# Side-chain swaps in a minibinder against a DinB-like protein

A glycine sits in a helix near the end of the target, leaving a gap in the surface a turn beyond two lysines. The target is a bacterial DinB-like domain-containing protein, and its partner here was a 65-residue minibinder.

Target sequence: MVTTQPSSTNAWTDFLEHFRETLATASPRLRAISESQSVIPKAEGKWSSKEIVGHLIDSAANNHQRFVRAQFSDELVFAGYEPNEWIRVQHYMDEPWADLVQLWQLYNQHILHLMSFVPTETRTKLRSKHNLHQIASDTISENDAVTLDYFMRDYLDHMKKHLGQILA

Starting binder: MSREELFDRLWDLYEDIKYRRNSGSSSSSSSSSYDDEEEFRELKRQYIESGGDEDILDLIMPAVV

Here is the predicted structure of the unmutated complex.
Amino acid sequence: MVTTQPSSTNAWTDFLEHFRETLATASPRLRAISESQSVIPKAEGKWSSKEIVGHLIDSAANNHQRFVRAQFSDELVFAGYEPNEWIRVQHYMDEPWADLVQLWQLYNQHILHLMSFVPTETRTKLRSKHNLHQIASDTISENDAVTLDYFMRDYLDHMKKHLGQILA
Amino acid sequence: MSREELFDRLWDLYEDIKYRRNSGSSSSSSSSSYDDEEEFRELKRQYIESGGDEDILDLIMPAVV
Repeated sequence: MVTTQPSSTNAWTDFLEHFRETLATASPRLRAISESQSVIPKAEGKWSSKEIVGHLIDSAANNHQRFVRAQFSDELVFAGYEPNEWIRVQHYMDEPWADLVQLWQLYNQHILHLMSFVPTETRTKLRSKHNLHQIASDTISENDAVTLDYFMRDYLDHMKKHLGQILA
Repeated sequence: MSREELFDRLWDLYEDIKYRRNSGSSSSSSSSSYDDEEEFRELKRQYIESGGDEDILDLIMPAVV
């Protein structure tokens, strides 16, 4: 078999394809959820599907800017945010479910586009100054050096966990 | 165990398996690694039996098996 592209053997290309597949598969299943079902809490004291998608939009907004800013600094140091307060002040519960799903999908299609153009050197640069132990979804030691590559993969992992909470 | 609880357990175990594979600990405690993968398969079976969507699970937690 002749490989014509590095992408078929490239772990980064595989990640980008996985992100695209995640959006393509999840979006129609999210749209199939009715407006009335979207506002029902998943369990007592838990977010509804609409609140989860709202949180994913907030995650997109924060991490989109972080991924852009990371290309202009040697550091991965960013402000965190409190998800429940953000969901409340955004009034996601007062927006149509279909509109929130479309916003989530289109914003993440842009983030995927952005990721695909990050130069390899910028993506793989080892960065010792970061606060990912405070803002990433995965557990990271403050003393571990990290890459933008790792941070972008963490973004998709966080999204996938929440998609499972809706679609499981 | 509810389907939601099964999903949470599967996710935690999936992250542990991924961490071990990415850390380069291929020669470390092999019985511990085997036990995690076996537990994942058993919880996945229970998740599917509870009515969980196998296609979504496979998408979110790509099989390493």

The binder's first helix laid Phe7 on that glycine, target Gly164, and Trp11 on target Asp157, Lys160 and Lys161. Its third helix presented Ile56, Leu59 and Ile60. Every structure and binding effect here was computed, and none was measured. A script chose the swaps, always in the binder, and each variant was compared with the working design, the best so far.

## W11F + E37D + D58F + I60L

Trp11 covered target Asp157 and both lysines, Ile60 met Lys160, and Glu37 and Asp58 had no steady partners. Predicted binding was essentially unchanged. Phe11 and Leu60 kept those contacts, Leu60 adding target Leu163, so similar side chains seemed interchangeable.

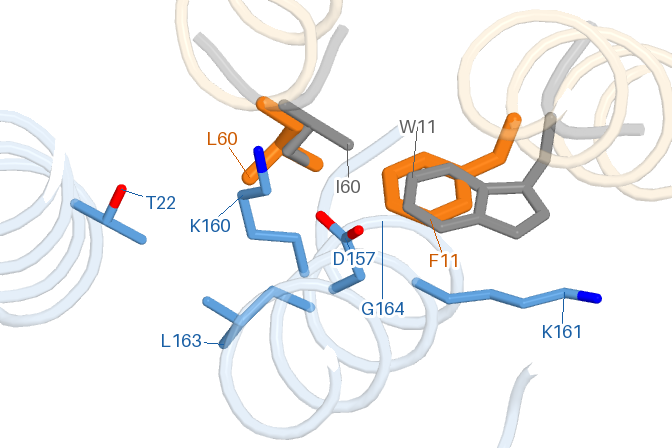
I60L and W11F near target Asp157, Lys160, Lys161 and Leu163, with old side chains gray, new ones orange and target residues blue. Here and below, any dashes link polar atoms that lie close in one sampled model; the text counts only contacts that most of the models share.

## D8G + D55H + L59I

Leu59 rested on target Glu21, Thr22 and Thr25, Asp55 grazed Arg29, and Asp8 had no lasting contact. The predicted effect was neutral. Ile59 preserved the packing and added a backbone hydrogen bond to target His18, suggesting either isomer fitted.

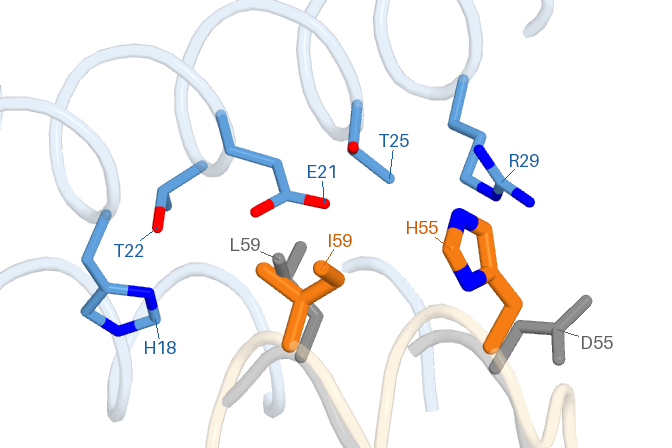
L59I and D55H beside target Glu21, Thr22, Thr25 and Arg29.

## D8E + E15M + P62M

Glu15 sat close to two like charges, target Asp138 and Asp157. Pro62 lay on target His18, and Asp8 lacked a partner. Predicted binding was stronger, and this became the working design.

Met15 packed against both aspartates, probably relieving repulsion. The longer Glu8 formed a salt bridge with target Lys161 and a hydrogen bond with Gln165, while Met62 kept His18 and bonded to Lys160 through its backbone. Any of the three could have contributed.

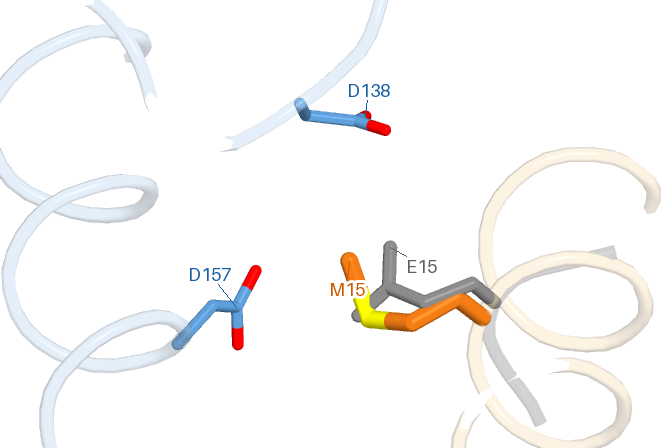
E15M beside target Asp138 and Asp157.

## F7L + Y47K + I56S

Target Ala168 touched all three old residues: Phe7, which also covered Gly164; Tyr47, which hydrogen-bonded to the alanine's backbone; and Ile56, which also met Arg29 and Leu167. The predicted effect was strongly negative. No reliable pose emerged, perhaps because so much nonpolar contact was removed together.

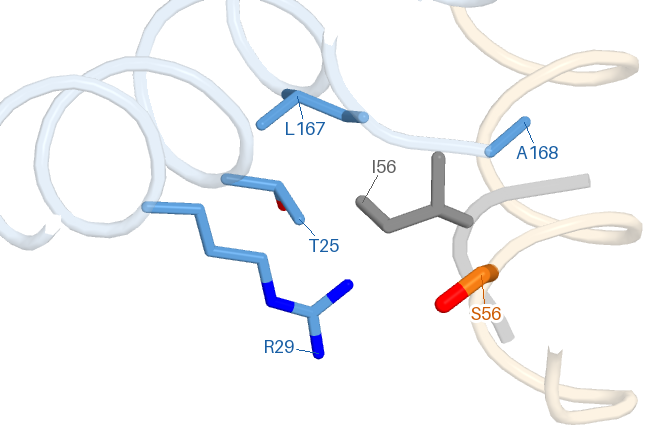
I56S, laid onto the earlier pose, near target Arg29, Leu167 and Ala168.

## Y19R + S23L + V64M

Tyr19 touched target Asp138 and Tyr150 and hydrogen-bonded to Asp157, Val64 met target Phe15 and His18, and Ser23 had no partner. Predicted affinity held level. Arg19 formed a salt bridge with Asp138 while Met64 lost contact, possibly an even trade.

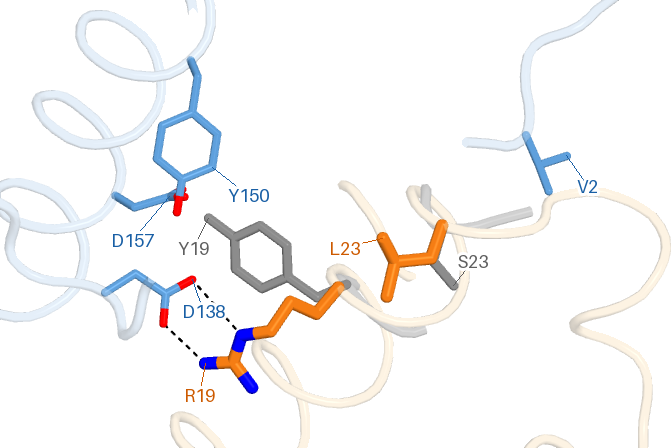
Y19R and S23L with target Asp138, Tyr150 and Asp157.

## W11E + L59Q + I60Q

Trp11 and Ile60 shared target Lys160, while Leu59 lay against His18, Glu21 and Thr25. By the model, this variant was far less likely to bind, and it could not be placed with confidence. Lysine and glutamate have nonpolar stems, which the polar replacements probably covered poorly.

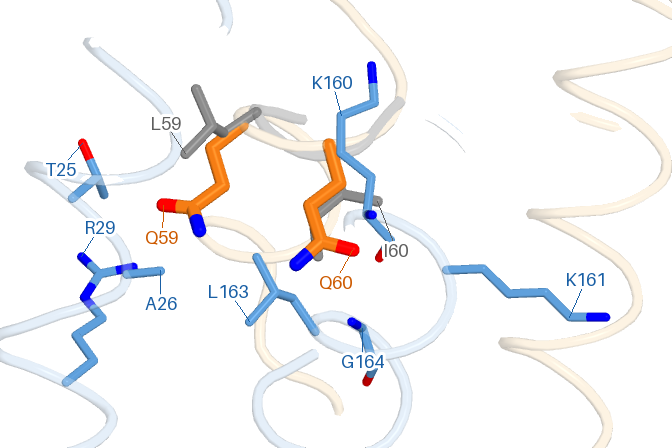
L59Q and I60Q, laid onto the earlier pose, near target Thr25, Lys160 and Leu163.

## E4A + S25P + I60L + M62P

Glu4 brushed target Ala43 and Lys46, and Ser25 sat in a loop without steady contact. Ile60 met target Lys160 and Leu163, and Met62 met His18 and Lys160. Predicted affinity was higher, so all four swaps were carried forward.

Leu60 kept its predecessor's contacts, the restored Pro62 retained His18, and Leu59 regained target Thr22. The contacts do not explain the gain well, though prolines may have stiffened the loops.

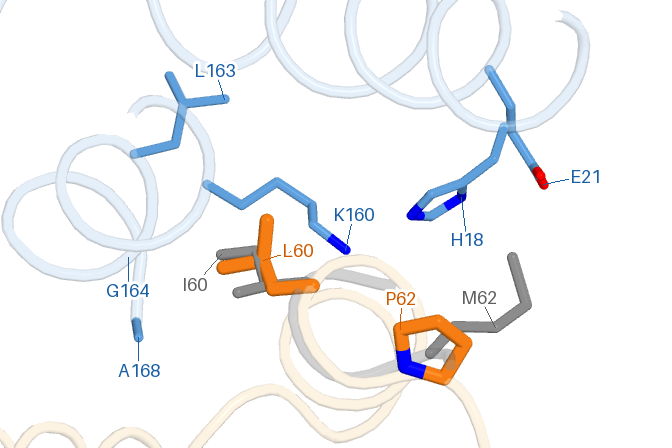
I60L and M62P beside target His18, Lys160 and Leu163.

## F7Y + Y19F + Y47L + L60F

Phe7 covered target Lys161, Gly164 and Ala168, Tyr47 touched Ala168, Tyr19 skimmed Asp138, and Leu60 met Lys160 and Leu163. The variant tied by the score. Tyr7 added hydrogen bonds to the backbone of both lysines and Phe60 reached Thr22 and Gly164, perhaps offsetting contacts lost at positions 19 and 47.

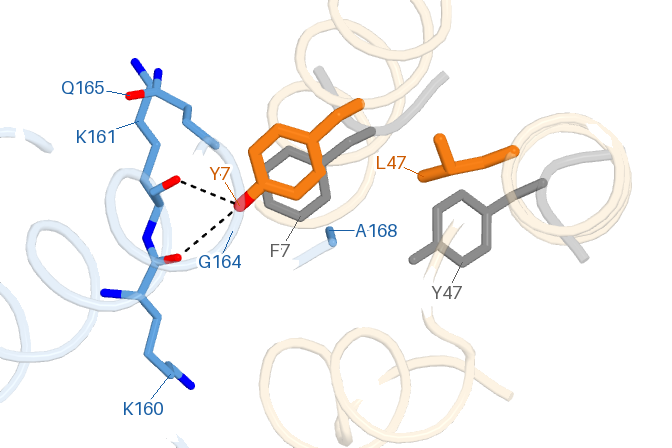
F7Y and Y47L near target Lys161, Gly164 and Ala168.

## F7K + W11E + M15Y

Along the first helix, Phe7 covered target Gly164, Trp11 the lysines, and Met15 the aspartates. Predicted binding was much weaker. The pose shifted, and Glu11 and Tyr15 held no steady contacts, although Lys7 bonded to Gly164's backbone. An opposite charge near the lysines apparently could not replace ring packing.

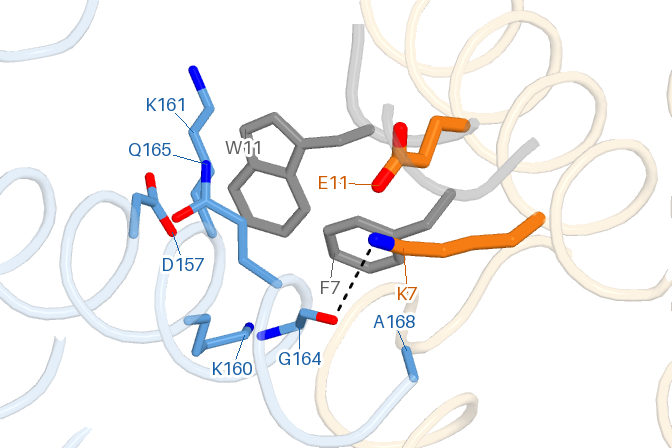
F7K and W11E near target Lys160, Lys161 and Gly164.

## W11N + M15N + Y47M + I56W

Trp11 and Met15 shared target Asp157, while Tyr47 and Ile56 shared Ala168. The result was markedly inferior by the score. Asn11 kept only Lys161, Asn15 hardly reached Asp138, and Met47 stayed on Ala168. Trp56 touched more target residues, but its bulk may have disturbed its neighbours, since Leu59, Leu60 and Pro62 each lost a contact.

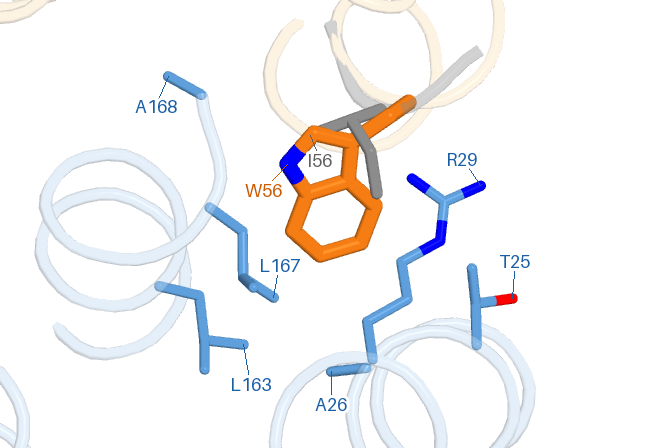
I56W among target Thr25, Arg29, Leu163 and Leu167.

## E8D + D16K + Y47F + A63G

Glu8 hydrogen-bonded to target Gln165 and Tyr47 leaned on Ala168, while Asp16 and Ala63 had no partners. Predicted binding barely moved. Phe47 kept its contact and the shorter Asp8 only grazed Gln165, suggesting that hydrogen bond was dispensable.

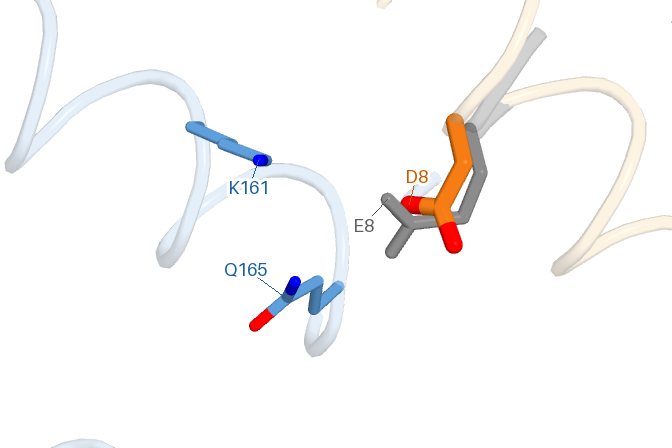
E8D near target Lys161 and Gln165.

## R3H + F7H + E8A + Y14V

Arg3 touched target Ala168, Phe7 covered Gly164, Glu8 bonded to Gln165, and Tyr14 brushed Lys160. Predicted affinity was far lower. Both histidines touched Ala168, but the pose moved, His7 lost Lys161, and Ala8 and Val14 found no partners. A smaller, more polar ring at position 7 was one plausible cause.

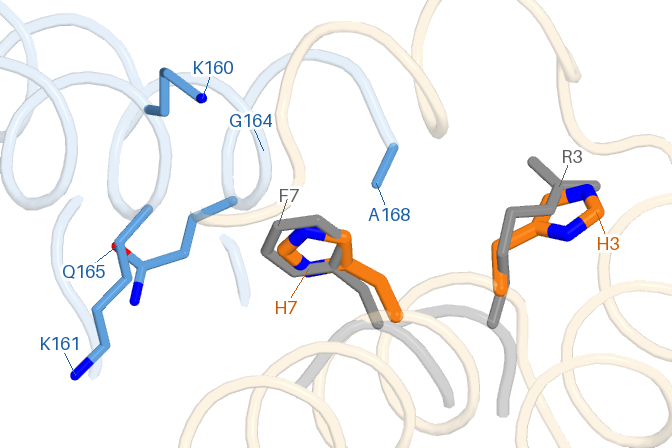
F7H and R3H beside target Gly164 and Ala168.

## S23A + Y47F + D55E

Of the old residues, only Tyr47 steadily touched the target, at Ala168. The predicted effect was negligible. Phe47 stayed there and Glu55 gained a salt bridge with target Arg29, perhaps worth little because water competes for exposed charges.

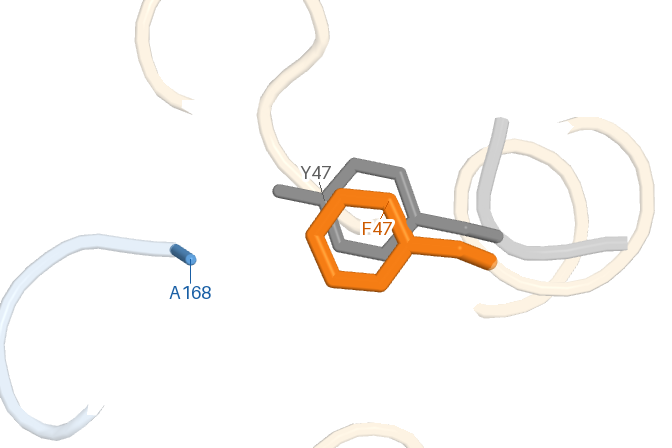
Y47F beside target Ala168.

## E8F + D53E + I56A + L59F

Ile56 packed against target Arg29, Leu167 and Ala168, and Leu59 against Glu21, Thr22 and Thr25. Glu8 bonded to Gln165, and Asp53 grazed Arg29. The model rated this variant much less likely to bind and found no dependable pose. Shrinking position 56 while enlarging 59 may have spoiled the third helix's fit.

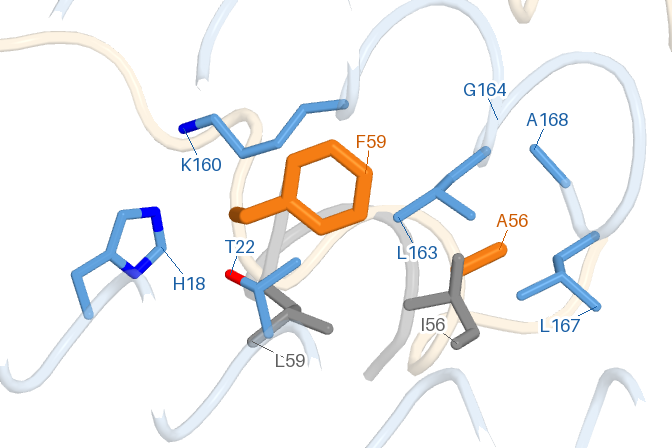
L59F and I56A, laid onto the earlier pose, near target Thr22, Leu167 and Ala168.

## R3F + I56Q + L59E

Arg3 and Ile56 both met target Ala168, and Leu59 lay against Glu21 and the threonines. Predicted binding was far weaker, with no trustworthy pose. Two nonpolar anchors had turned polar, which probably mattered most.

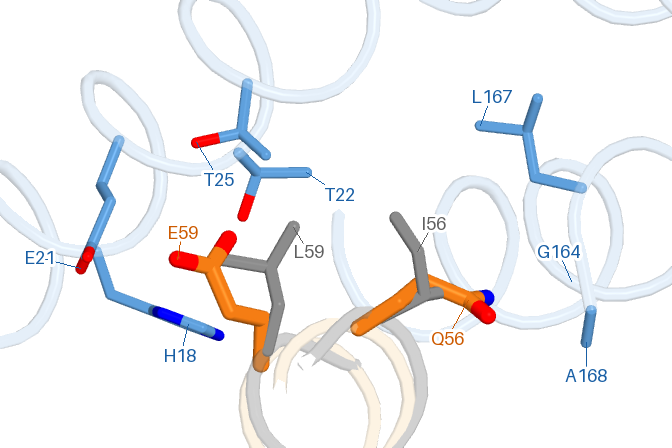
L59E and I56Q, laid onto the earlier pose, near target Glu21, Thr25 and Leu167.

## E8Y + L59E + P62S

Glu8 bonded to target Gln165, Leu59 covered Glu21 and the threonines, and Pro62 rested on His18. The predicted effect was negative. Tyr8 kept the hydrogen bond, but Ser62 scarcely touched the target. Glu59 bonded to His18 and Thr22 yet sat near Glu21, where repulsion may have outweighed those gains.

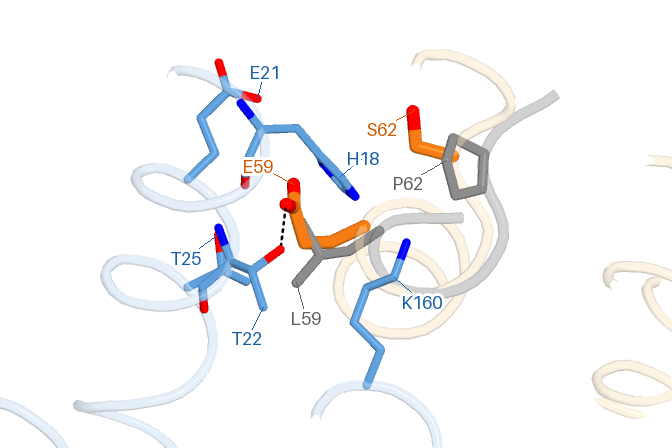
L59E and P62S beside target His18, Glu21 and Thr22.

## W11Y + D53E + L59Y

Trp11 spanned target Asp157 and the lysines, Asp53 skimmed Arg29, and Leu59 met Glu21, Thr22 and Thr25. Predicted affinity was lower. Tyr11 kept the lysines and Glu53 formed a salt bridge with Arg29, but Tyr59 retained only Thr25, suggesting its ring fitted poorly.

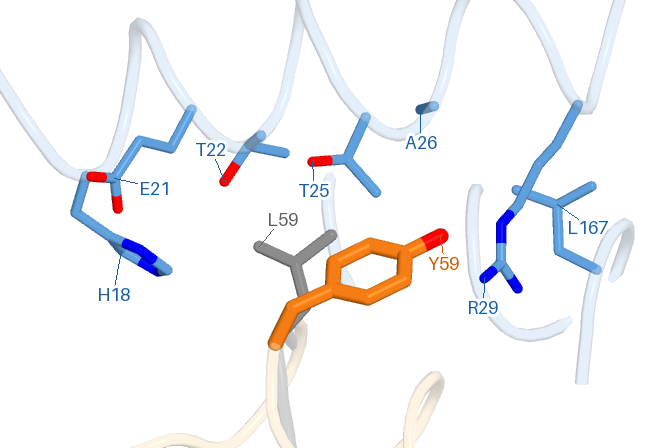
L59Y near target Glu21, Thr22 and Thr25.

## F7W + E8D + E37R + Y47F

Phe7 covered target Gly164, Glu8 bonded to Gln165, Tyr47 touched Ala168, and Glu37 had no partner. By the score, the variant was on a par with the working design. Trp7 still covered Gly164 and bonded to Lys161's backbone, so the gap apparently accepted a larger ring.

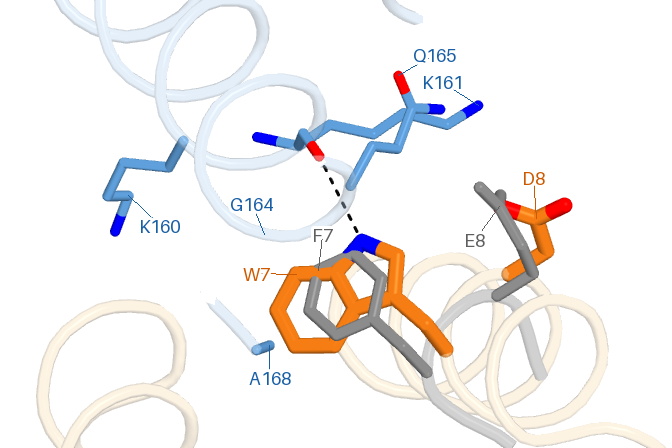
F7W and E8D near target Lys161, Gly164 and Gln165.

## What the target asks of a binder

The best design came from E4A + S25P + I60L + M62P and differed from the start by E4A + D8E + E15M + S25P + I60L. It was superior by the score, with a confidently predicted interface.

Final binder: MSRAELFERLWDLYMDIKYRRNSGPSSSSSSSSYDDEEEFRELKRQYIESGGDEDILDLLMPAVV

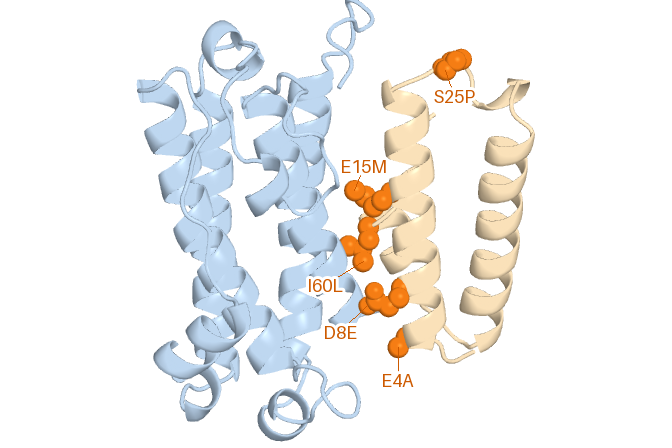
The final complex, target pale blue and binder pale orange, with side chains that differ from the start as orange spheres.

Because swaps came in groups, each position's preference is an inference. On the first helix, the predictions favored Phe, Tyr or Trp at position 7 over target Gly164, Trp or Phe at 11 across the lysines, and uncharged Met at 15 beside the aspartates. On the third, they favored Ile at 56 against target Leu167, Leu or Ile at 59 on the threonines, and Leu, Ile or Phe at 60 by Leu163.

Positions 8 and 47 were more forgiving, and extra salt bridges to target Arg29 brought no evident gain. The predictions argued against small or charged replacements for the rings at 7 and 11, against shrinking, enlarging or adding polarity at 56, and against polar or aromatic side chains at 59.